# Substitutions in a minibinder against a Gemella pentapeptide repeat protein

The target is a pentapeptide repeat-containing protein, or possibly one domain of it, from an unclassified Gemella: MSQTELNEMIEKHRLWLNNEVGGVRLNLSGAYLSDADLRYANLSDANLSDANLRYANLRNADLNYANLRYVKAIAFIEYMAKDYDEKH

The starting design is a 94-residue minibinder: MKKKIIELIIKGAKALEENPKNVKEAAEIIYEIAELYKEEGEDEMYEELASRAKFILKQLEEKPDEEERSEDFYNKLYSQALSMLIKAMNKVFN

Backbone model:
């Protein structure tokens, strides 16, 4: 999935969260999102189960109530921690 | 303080990576992180992390028999714990 396609789906999700016409709840279950740019994305209530988020950039993303079943936590948390160390 | 918070976040993430059912350990770690944010005067972060950690622990107390805990039961708690660890990490940058 290209970053452009991902951004379009995130925009439809934003519409869905706001009950706007054209809104579609984000379903990226099993998606390959390694190295994806998800900064500032509102991913609340999204389905990300089994997604590959290895080295994805989730800085300032909102994941409240997202389905993260089987998402491997350590890779992107360590990525964010490394980014902090490089800036401080 | 922020270095300790990062160390705890990584510890929580490793517990969940080792076994996704380690939601009790993750919740206890999230509560520790919440208390560190409270000490820094981040009362809103404290309240959000602490309430989510207490919710996870309460769900576990209400179903003490592990045989009654479905995969969906654990998936919900895992997702909530992981989302709080990510939220805590994002606050370190702010």
């Amino acid at each position: 999935m290209s970053q452009t396609e991902l951004n379009e789906m995130i925009e439809k999700h934003r519409l869905w969260l706001n009950n706007e016409v054209g809104g579609v709840r984000l379903n990226l279950s099993g998606a390959y999102l390694s190295d994806a740019d998800l900064r500032y994305a509102n991913l609340s209530d999204a389905n990300l189960s089994d997604a590959n988020l290895r080295y994805a950039n989730l800085r300032n993303a909102d994941l409240n109530y997202a389905n993260l079943r089987y998402v491997k936590a350590i890779a992107f948390i360590e990525y964010m921690a490394k980014d902090y160390d490089e800036k401080h | 303080m922020k270095k300790k918070i990062i160390e705890l976040i990584i510890k929580g993430a490793k517990a969940l990576e080792e076994n996704p059912k380690n939601v009790k350990e993750a919740a206890e770690i999230i509560y520790e992180i919440a208390e560190l944010y409270k000490e820094e005067g981040e009362d809103e972060m404290y309240e959000e992390l602490a309430s989510r950690a207490k919710f996870i622990l309460k769900q576990l107390e209400e179903k003490p028999d592990e045989e009654e805990r479905s995969e969906d039961f654990y998936n919900k708690l895992y997702s909530q714990a992981l989302s709080m660890l990510i939220k805590a990490m994002n606050k370190v940058f702010n």

The target site combines a loop stretch, Leu58 to Lys72, with helical residues between Ala73 and Asp85. All structures and outcomes here are computed predictions, judged at the interface, and none is measured. Each design is built on and compared with the incumbent, the best design so far. Substituted residues always belong to the binder, and the residues they contact belong to the target.

## Design 1: Glu17→Asp/Ile86→His

Glu17 lies in helix 1 and Ile86 in helix 4. Neither has assignable contacts, because the starting binder cannot be placed reliably on the target. With both substitutions the predicted interface becomes stronger, and this design becomes the incumbent.

Asp17 packs against Lys72, Ala73 and Ile74 and hydrogen-bonds to the backbone of the latter two. His86 bonds to the Leu58 backbone and rests on Ala61, Leu63 and Phe76. A short carboxylate suits the exposed amides at the start of a target helix, and histidine can both pack and bond, so either may help fix the pose.

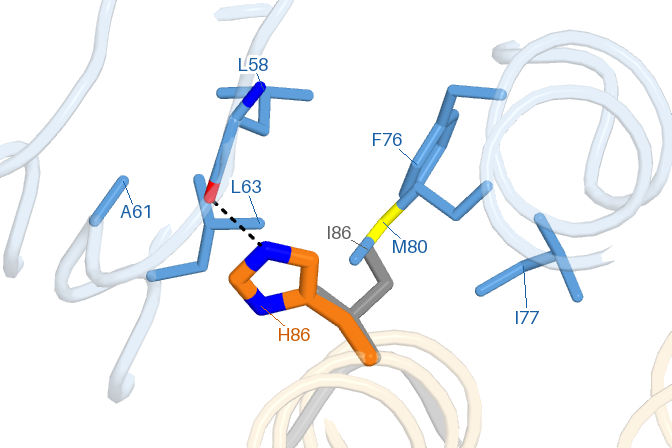
Ile86→His near target Leu58, Leu63 and Phe76, with the old side chain gray, the new one orange and target residues blue. Throughout, dashed lines are the polar contacts of just the one model drawn; the text goes by what most predictions agree on, which may be fewer bonds.

## Design 2: Lys2→Glu/Glu71→Met

Lys2 in helix 1 grazes Tyr84, and Glu71 in helix 4 grazes Arg69 and Tyr70. The pair is predicted to leave binding about unchanged and is not kept. Glu2 packs and hydrogen-bonds with Tyr84, while Met71 finds no lasting partner. Both positions may be too peripheral to matter much.

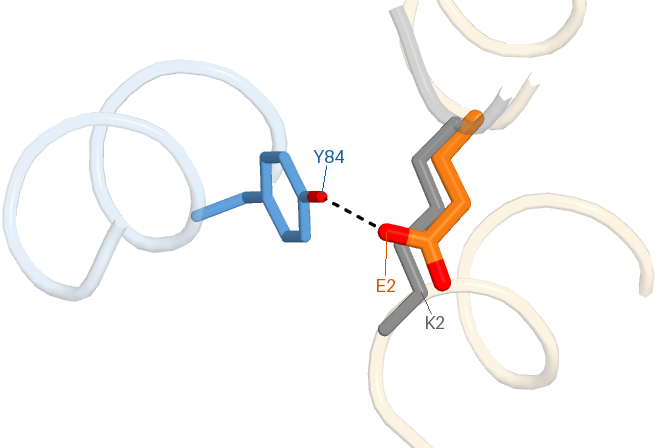
Lys2→Glu beside target Tyr84.

## Design 3: Asn90→Phe/Phe93→Met

Near the end of helix 4, Asn90 hydrogen-bonds to the Asn60 backbone, and Phe93 lies against Arg59, Met80 and Tyr84. Computationally, this variant binds far less favorably than the incumbent. No reliable pose remains. Losing a polar bond, adding bulk at 90 or removing the ring at 93 could each be responsible.

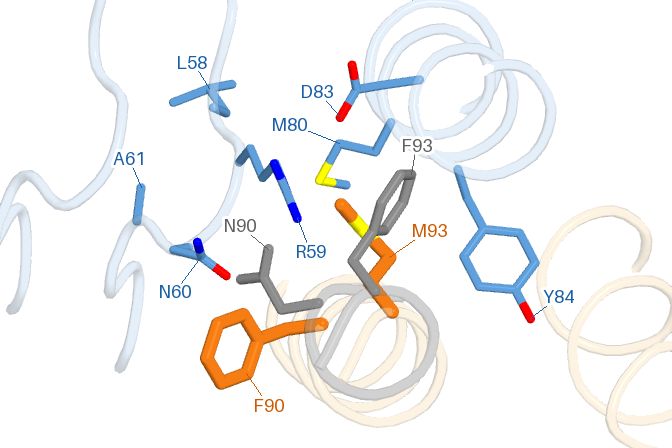
Asn90→Phe/Phe93→Met with target Arg59, Asn60, Met80 and Tyr84.

## Design 4: Met89→Leu/Phe93→Tyr

Met89 in helix 4 packs on Met80 and Ala81, next to the Phe93 patch. Following these substitutions, predicted binding is essentially unaltered, and the incumbent stays.

Leu89 also reaches Ile77. Tyr93 preserves the ring's packing and adds hydrogen bonds to Arg59 and the backbone of Met80 and Tyr84. These may simply replace bonds to water, leaving no net gain.

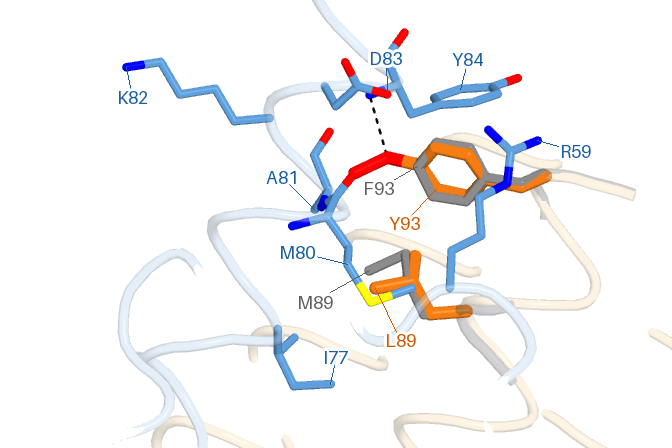
Met89→Leu/Phe93→Tyr with target Arg59, Ile77, Met80 and Tyr84.

## Design 5: Asn75→Leu/Ser79→Tyr

In helix 4, Asn75 rests on Arg69, while Ser79 packs on Leu68 and bonds to its backbone. Checked in silico, the pair looks like a downgrade. The binder loses its defined placement, plausibly because tyrosine cannot fit where serine closely approaches the target loop, although Leu75 may contribute.

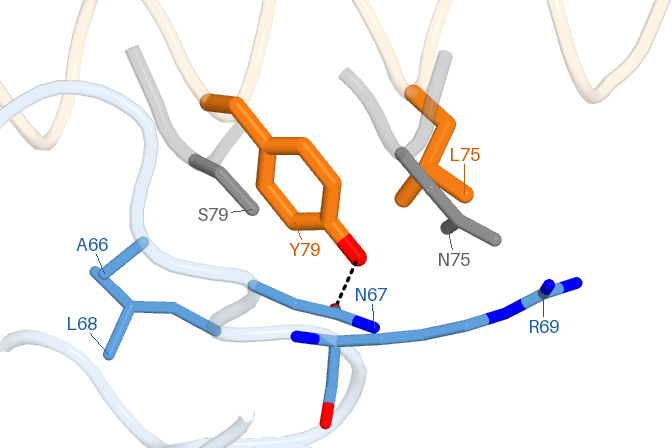
Asn75→Leu/Ser79→Tyr beside target Leu68 and Arg69.

## Design 6: Ser79→Tyr/Phe93→Leu

This design replaces Ser79, the partner of Leu68, together with Phe93, which covers Arg59, Met80 and Tyr84. The predicted interface becomes much weaker. Again the pose is unresolved. Tyr79 is common to both this design and the last, which strengthens the suspicion against it, and losing the ring at 93 may add to the cost.

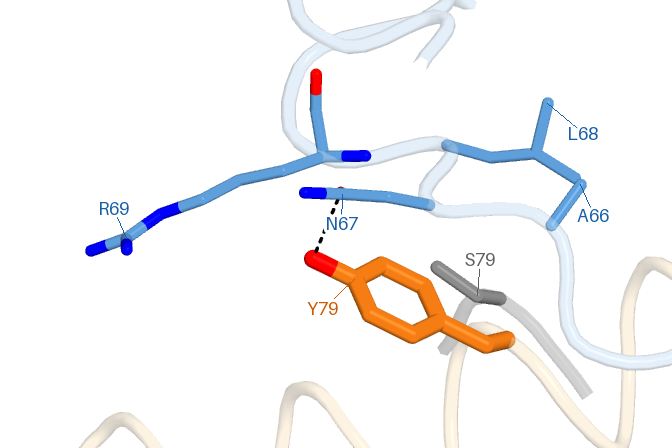
Ser79→Tyr against the target loop from Ala66 to Arg69.

## Design 7: Leu82→Ile/Leu85→Val

In helix 4, Leu82 packs on Leu68, Ala73 and Phe76, while Leu85 only brushes Ile77. The pair is predicted to make a better binder and is carried forward.

Ile82 keeps Leu68 and Ala73 but gives up Phe76, and Val85 settles against Ile77. The backbone of binder Asp17 gains a hydrogen bond to Lys72. These compact, branched side chains may let the binder seat more closely.

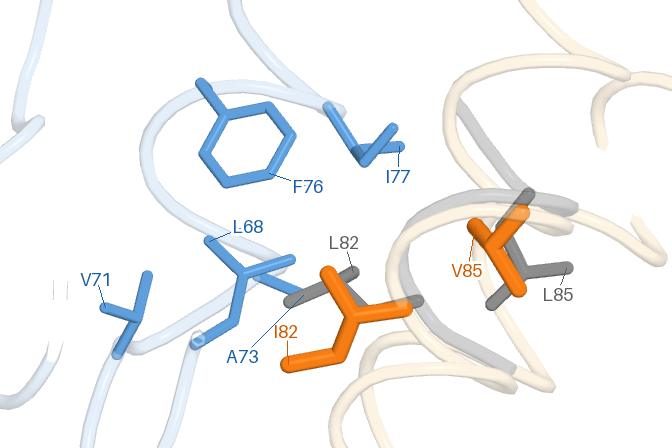
Leu82→Ile/Leu85→Val with target Leu68, Ala73, Phe76 and Ile77.

## Design 8: Val85→Glu/Phe93→Pro

Val85 contacts Ile77, and Phe93 now spans Arg59, Met80, Asp83 and Tyr84. In the computation, this variant binds less favorably than the incumbent.

Glu85 scarcely reaches Ile77, and Pro93 only skims the target's Tyr84 and His88. Binder Ile82 picks up Phe76, but Asp17 loses its bond to Lys72. Reduced nonpolar packing at both substituted positions is the likely cost.

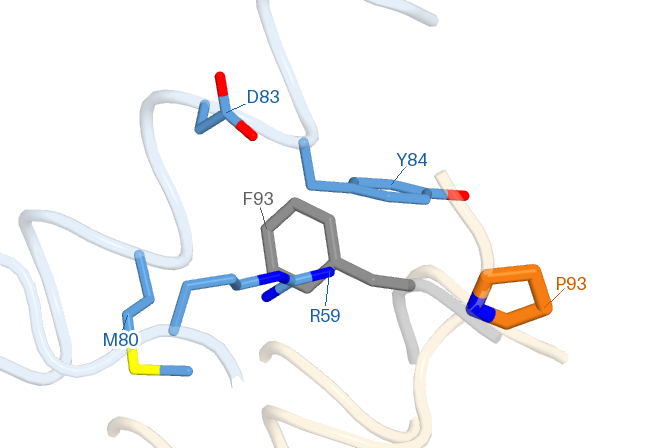
Phe93→Pro with target Arg59, Met80, Asp83 and Tyr84.

## Design 9: Ile10→Val/Asp17→Asn

In helix 1, Ile10 lightly touches Ile74, Ile77 and Ala81, while Asp17 bonds to Lys72, Ala73 and Ile74. After these substitutions, predicted binding is reduced.

Val10 remains marginal, whereas Asn17 loses the hydrogen bonds and keeps only packing on Ile74. Since asparagine matches aspartate in size, the result suggests that the charged carboxylate matters at the start of the target helix.

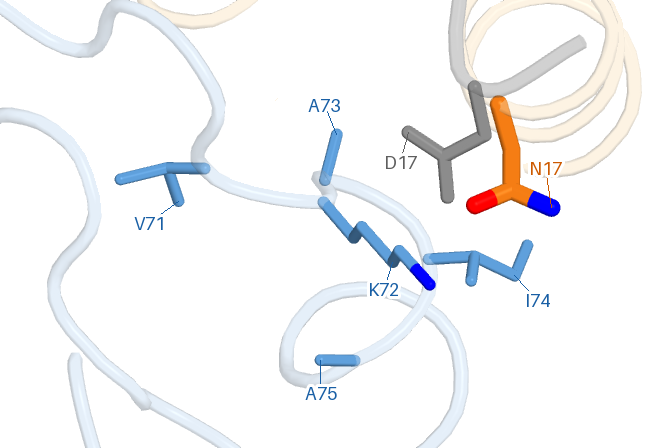
Asp17→Asn beside target Lys72, Ala73 and Ile74.

## Design 10: Ile10→Gly/Phe93→His

Ile10 has only glancing contacts with the target helix, while Phe93 packs from Arg59 across to Tyr84. In silico, the combination looks like a step down.

Gly10 just grazes Ile74. His93 retains Arg59, Asp83 and Tyr84 but trades packing on Met80 for a bond to its backbone. The more polar ring may suit this patch less well, and glycine may destabilize helix 1.

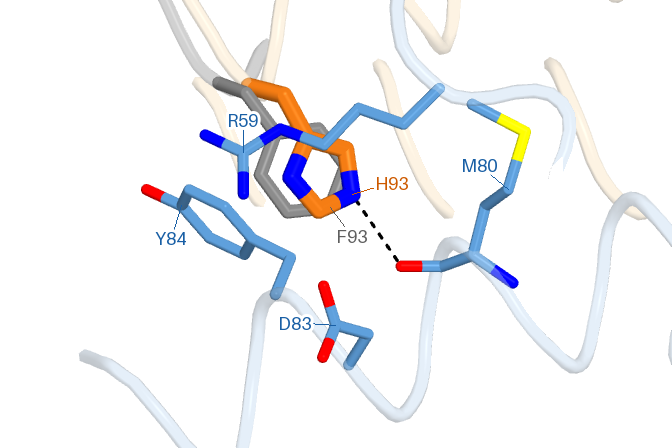
Phe93→His with target Arg59, Met80, Asp83 and Tyr84.

## Design 11: Ile9→Val

Ile9 in helix 1 packs on Ile77. With valine in its place, the modelled interface becomes stronger, and the substitution is kept. Val9 touches the same residue, so the contacts do not explain the gain, though a shorter side chain may ease the fit.

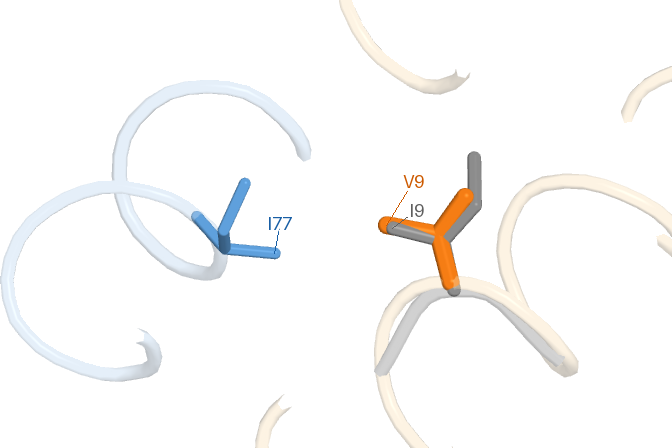
Ile9→Val beside target Ile77.

## Design 12: Asn75→Thr

Asn75 lies against Arg69 in the target loop. Threonine is predicted to leave the binder about as good as the incumbent and is not adopted here. Thr75 keeps the packing and adds a hydrogen bond to Arg69, which may be worth little if water competes for the arginine.

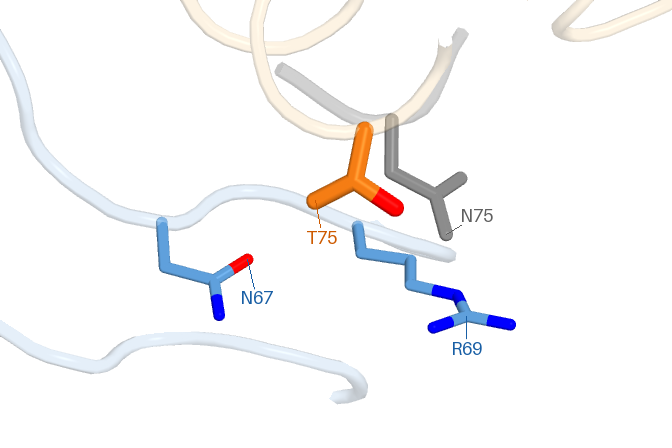
Asn75→Thr near target Asn67 and Arg69.

## Design 13: Ile82→Leu/His86→Ile

Both positions revert to their starting residues. Ile82 packs on Leu68 and Ala73, while His86 bonds to the Leu58 backbone and touches Ala61, Leu63, Phe76 and Met80. Computationally, the variant binds far less favorably than the incumbent.

Leu82 adds Val71 and Phe76, and binder Arg52 and Asn90 gain contacts. Ile86, however, keeps only Leu63 and Phe76 and cannot make the hydrogen bond. Because Leu82 is tolerated in design 1, losing histidine is the likelier main cause.

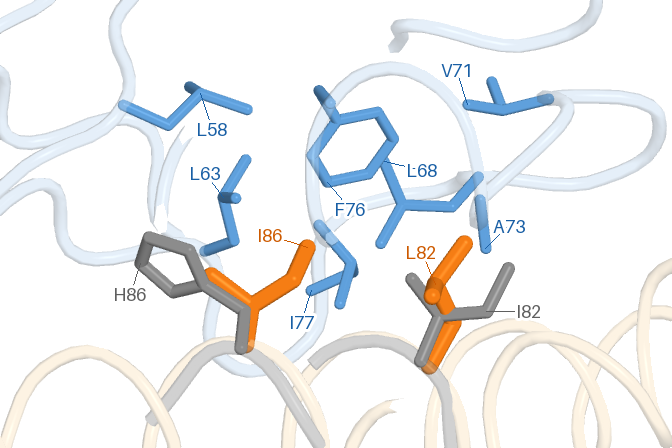
Ile82→Leu/His86→Ile with target Leu58, Leu63, Leu68 and Phe76.

## Design 14: Arg52→Gln/Tyr78→Gln

Arg52 in helix 3 packs and hydrogen-bonds with Tyr65. Tyr78 in helix 4 lies on Leu68 and Arg69 and bonds to the Val71 backbone. Following both substitutions, predicted binding is enhanced, and the design becomes the incumbent.

Gln52 has no persistent target contact, Gln78 only brushes Tyr70, and binder Glu71 loses its salt bridge to Arg69. In exchange, binder Ser79 bonds to the Ala66 backbone, Lys87 bonds to Asn64, and Met89 reaches Ile77. Removing bulk may allow helix 4 to lie better along the site.

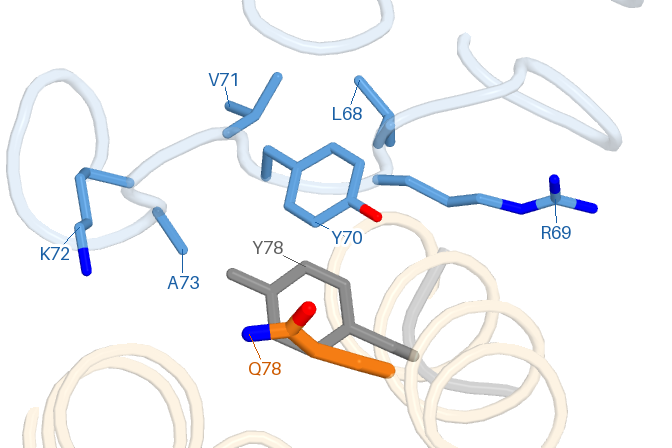
Tyr78→Gln beside the target stretch from Leu68 to Ala73.

## Design 15: Lys76→Glu/Met89→Ile

Lys76 in helix 4 sits against the like-charged Arg69, and Met89 packs on Ile77, Met80 and Ala81. Tested in silico, the pair looks like a downgrade.

Glu76 forms a salt bridge with Arg69, Ile89 keeps the same partners, and binder Ile6, Ile10 and Ser79 gain packing. The contacts therefore do not account for the loss. Isoleucine may fit less well than flexible methionine.

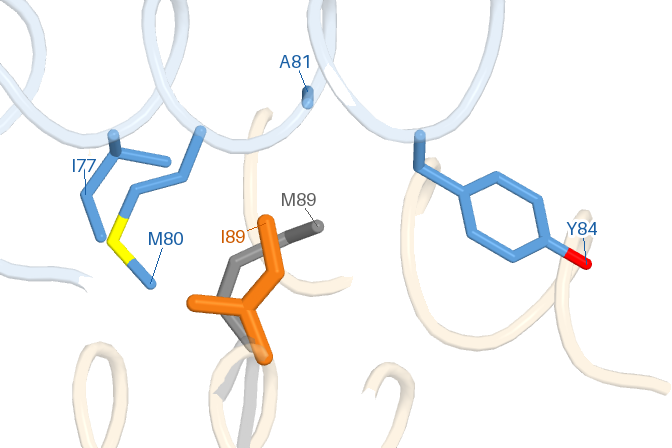
Met89→Ile with target Ile77, Met80 and Ala81.

## Design 16: Asp17→Leu/Met84→His

Asp17 bonds to Lys72, Ala73 and Ile74, whereas Met84 in helix 4 hardly touches Asn64. With both replaced, the predicted interface becomes much weaker. No dependable pose is found. Leucine's side chain cannot accept hydrogen bonds, making position 17 the likelier cause, consistent with design 9.

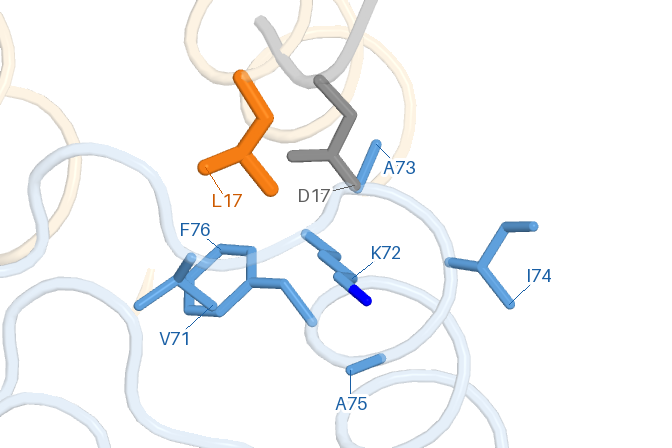
Asp17→Leu near target Lys72, Ala73 and Ile74.

## Design 17: Asn75→Thr/Lys91→Gly

Asn75 now packs on Arg69 and Tyr70 and hydrogen-bonds to the latter, while Lys91 in helix 4 has no stable target contact. The pair is predicted to yield a better binder, and both substitutions are retained.

Thr75 keeps the packing without the bond, and Gly91 stays clear of the target, so the contacts offer no explanation. Thr75 alone is neutral in design 12, which hints at an indirect effect of Gly91, but the incumbent has changed since then.

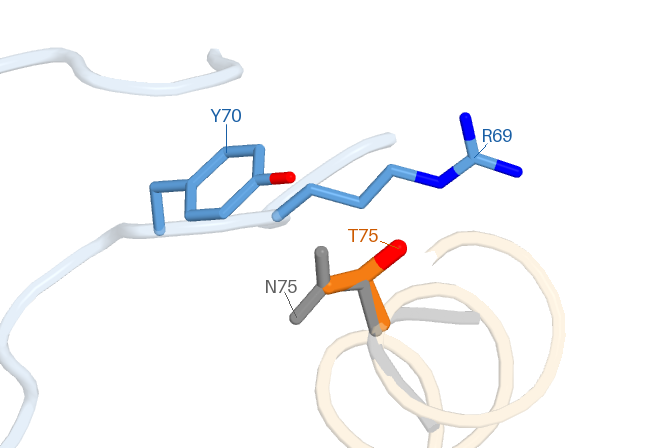
Asn75→Thr beside target Arg69 and Tyr70.

## Design 18: Lys76→Ala/Ser83→Ala

In helix 4, Lys76 now only grazes Arg69, and Ser83 bonds to the Leu63 backbone. Computationally, the variant binds comparably to the incumbent, which stays. Ala76 remains marginal, and Ala83 packs on Leu63, apparently making up for the lost bond.

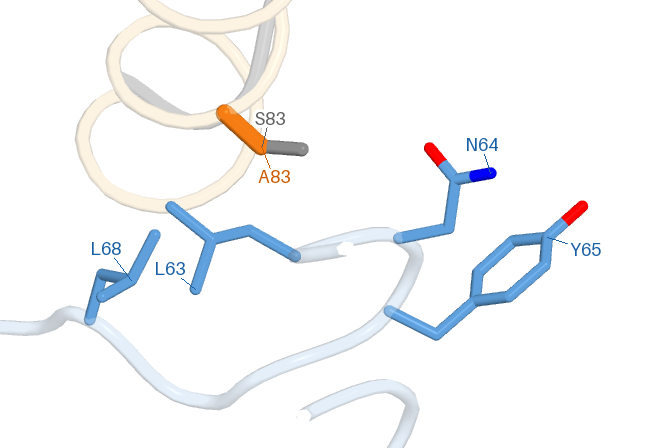
Ser83→Ala near target Leu63 and Asn64.

## Design 19: Ile82→Arg

Ile82 packs among Leu68, Val71 and Ala73. With arginine there, predicted binding is reduced.

Arg82 keeps these partners and bonds to the backbone of Leu68 and Val71. Elsewhere in the binder, Asn90 gains a bond to the Ala61 backbone, but Ile10 loses Ile74 and Glu71 loses its bond to Tyr70. Placing a long, charged side chain in this nonpolar recess probably costs more than the new bonds return.

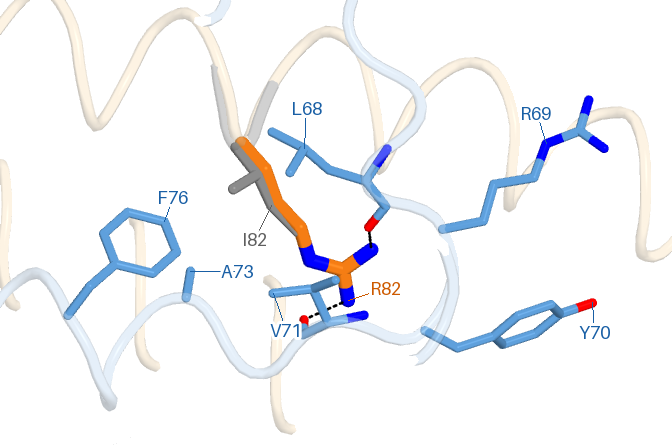
Ile82→Arg among target Leu68, Val71 and Ala73.

## The resulting binder

Design 17 is the best overall. It has a confidently predicted interface and is expected to bind far better than the start. It carries Ile9→Val, Glu17→Asp, Arg52→Gln, Asn75→Thr, Tyr78→Gln, Leu82→Ile, Leu85→Val, Ile86→His and Lys91→Gly.

Its sequence is: MKKKIIELVIKGAKALDENPKNVKEAAEIIYEIAELYKEEGEDEMYEELASQAKFILKQLEEKPDEEERSEDFYTKLQSQAISMVHKAMNGVFN

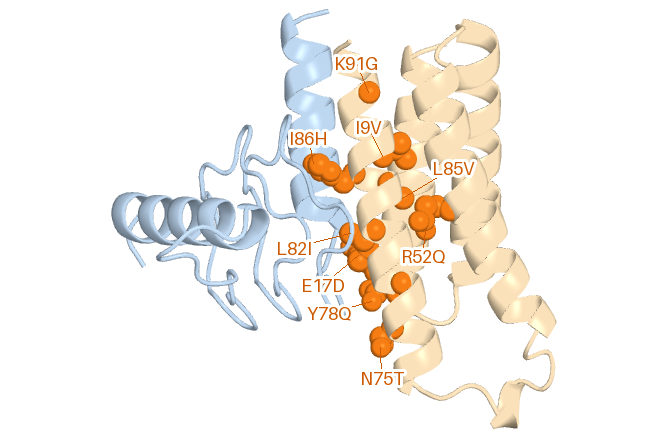
The final complex, with the target pale blue, the binder pale orange and side chains that differ from the start as orange spheres.

## What the target wants from a binder

The predictions favor an interface carried by binder helices 1 and 4, with polar anchors on the target backbone. Aspartate at 17 meets the start of the target helix, and histidine at 86 bonds to Leu58 while packing on Leu63 and Phe76. Ser79 and Asn90 add bonds to the target loop, and position 83 accepts serine or alanine.

Around these anchors, the models prefer compact nonpolar side chains: valine at 9 and 85 against Ile77, and isoleucine at 82 against Leu68, Val71 and Ala73. Methionine or leucine suits 89, and phenylalanine or tyrosine suits 93, over Arg59, Met80 and Tyr84.

The predictions argue against bulk at 79, arginine at 82, replacing Asp17 or His86, and aliphatic residues at 93, although most of this evidence comes from paired substitutions. Added hydrogen bonds and salt bridges do not reliably improve predicted binding, so the fit of the main anchors appears to matter more than extra contacts.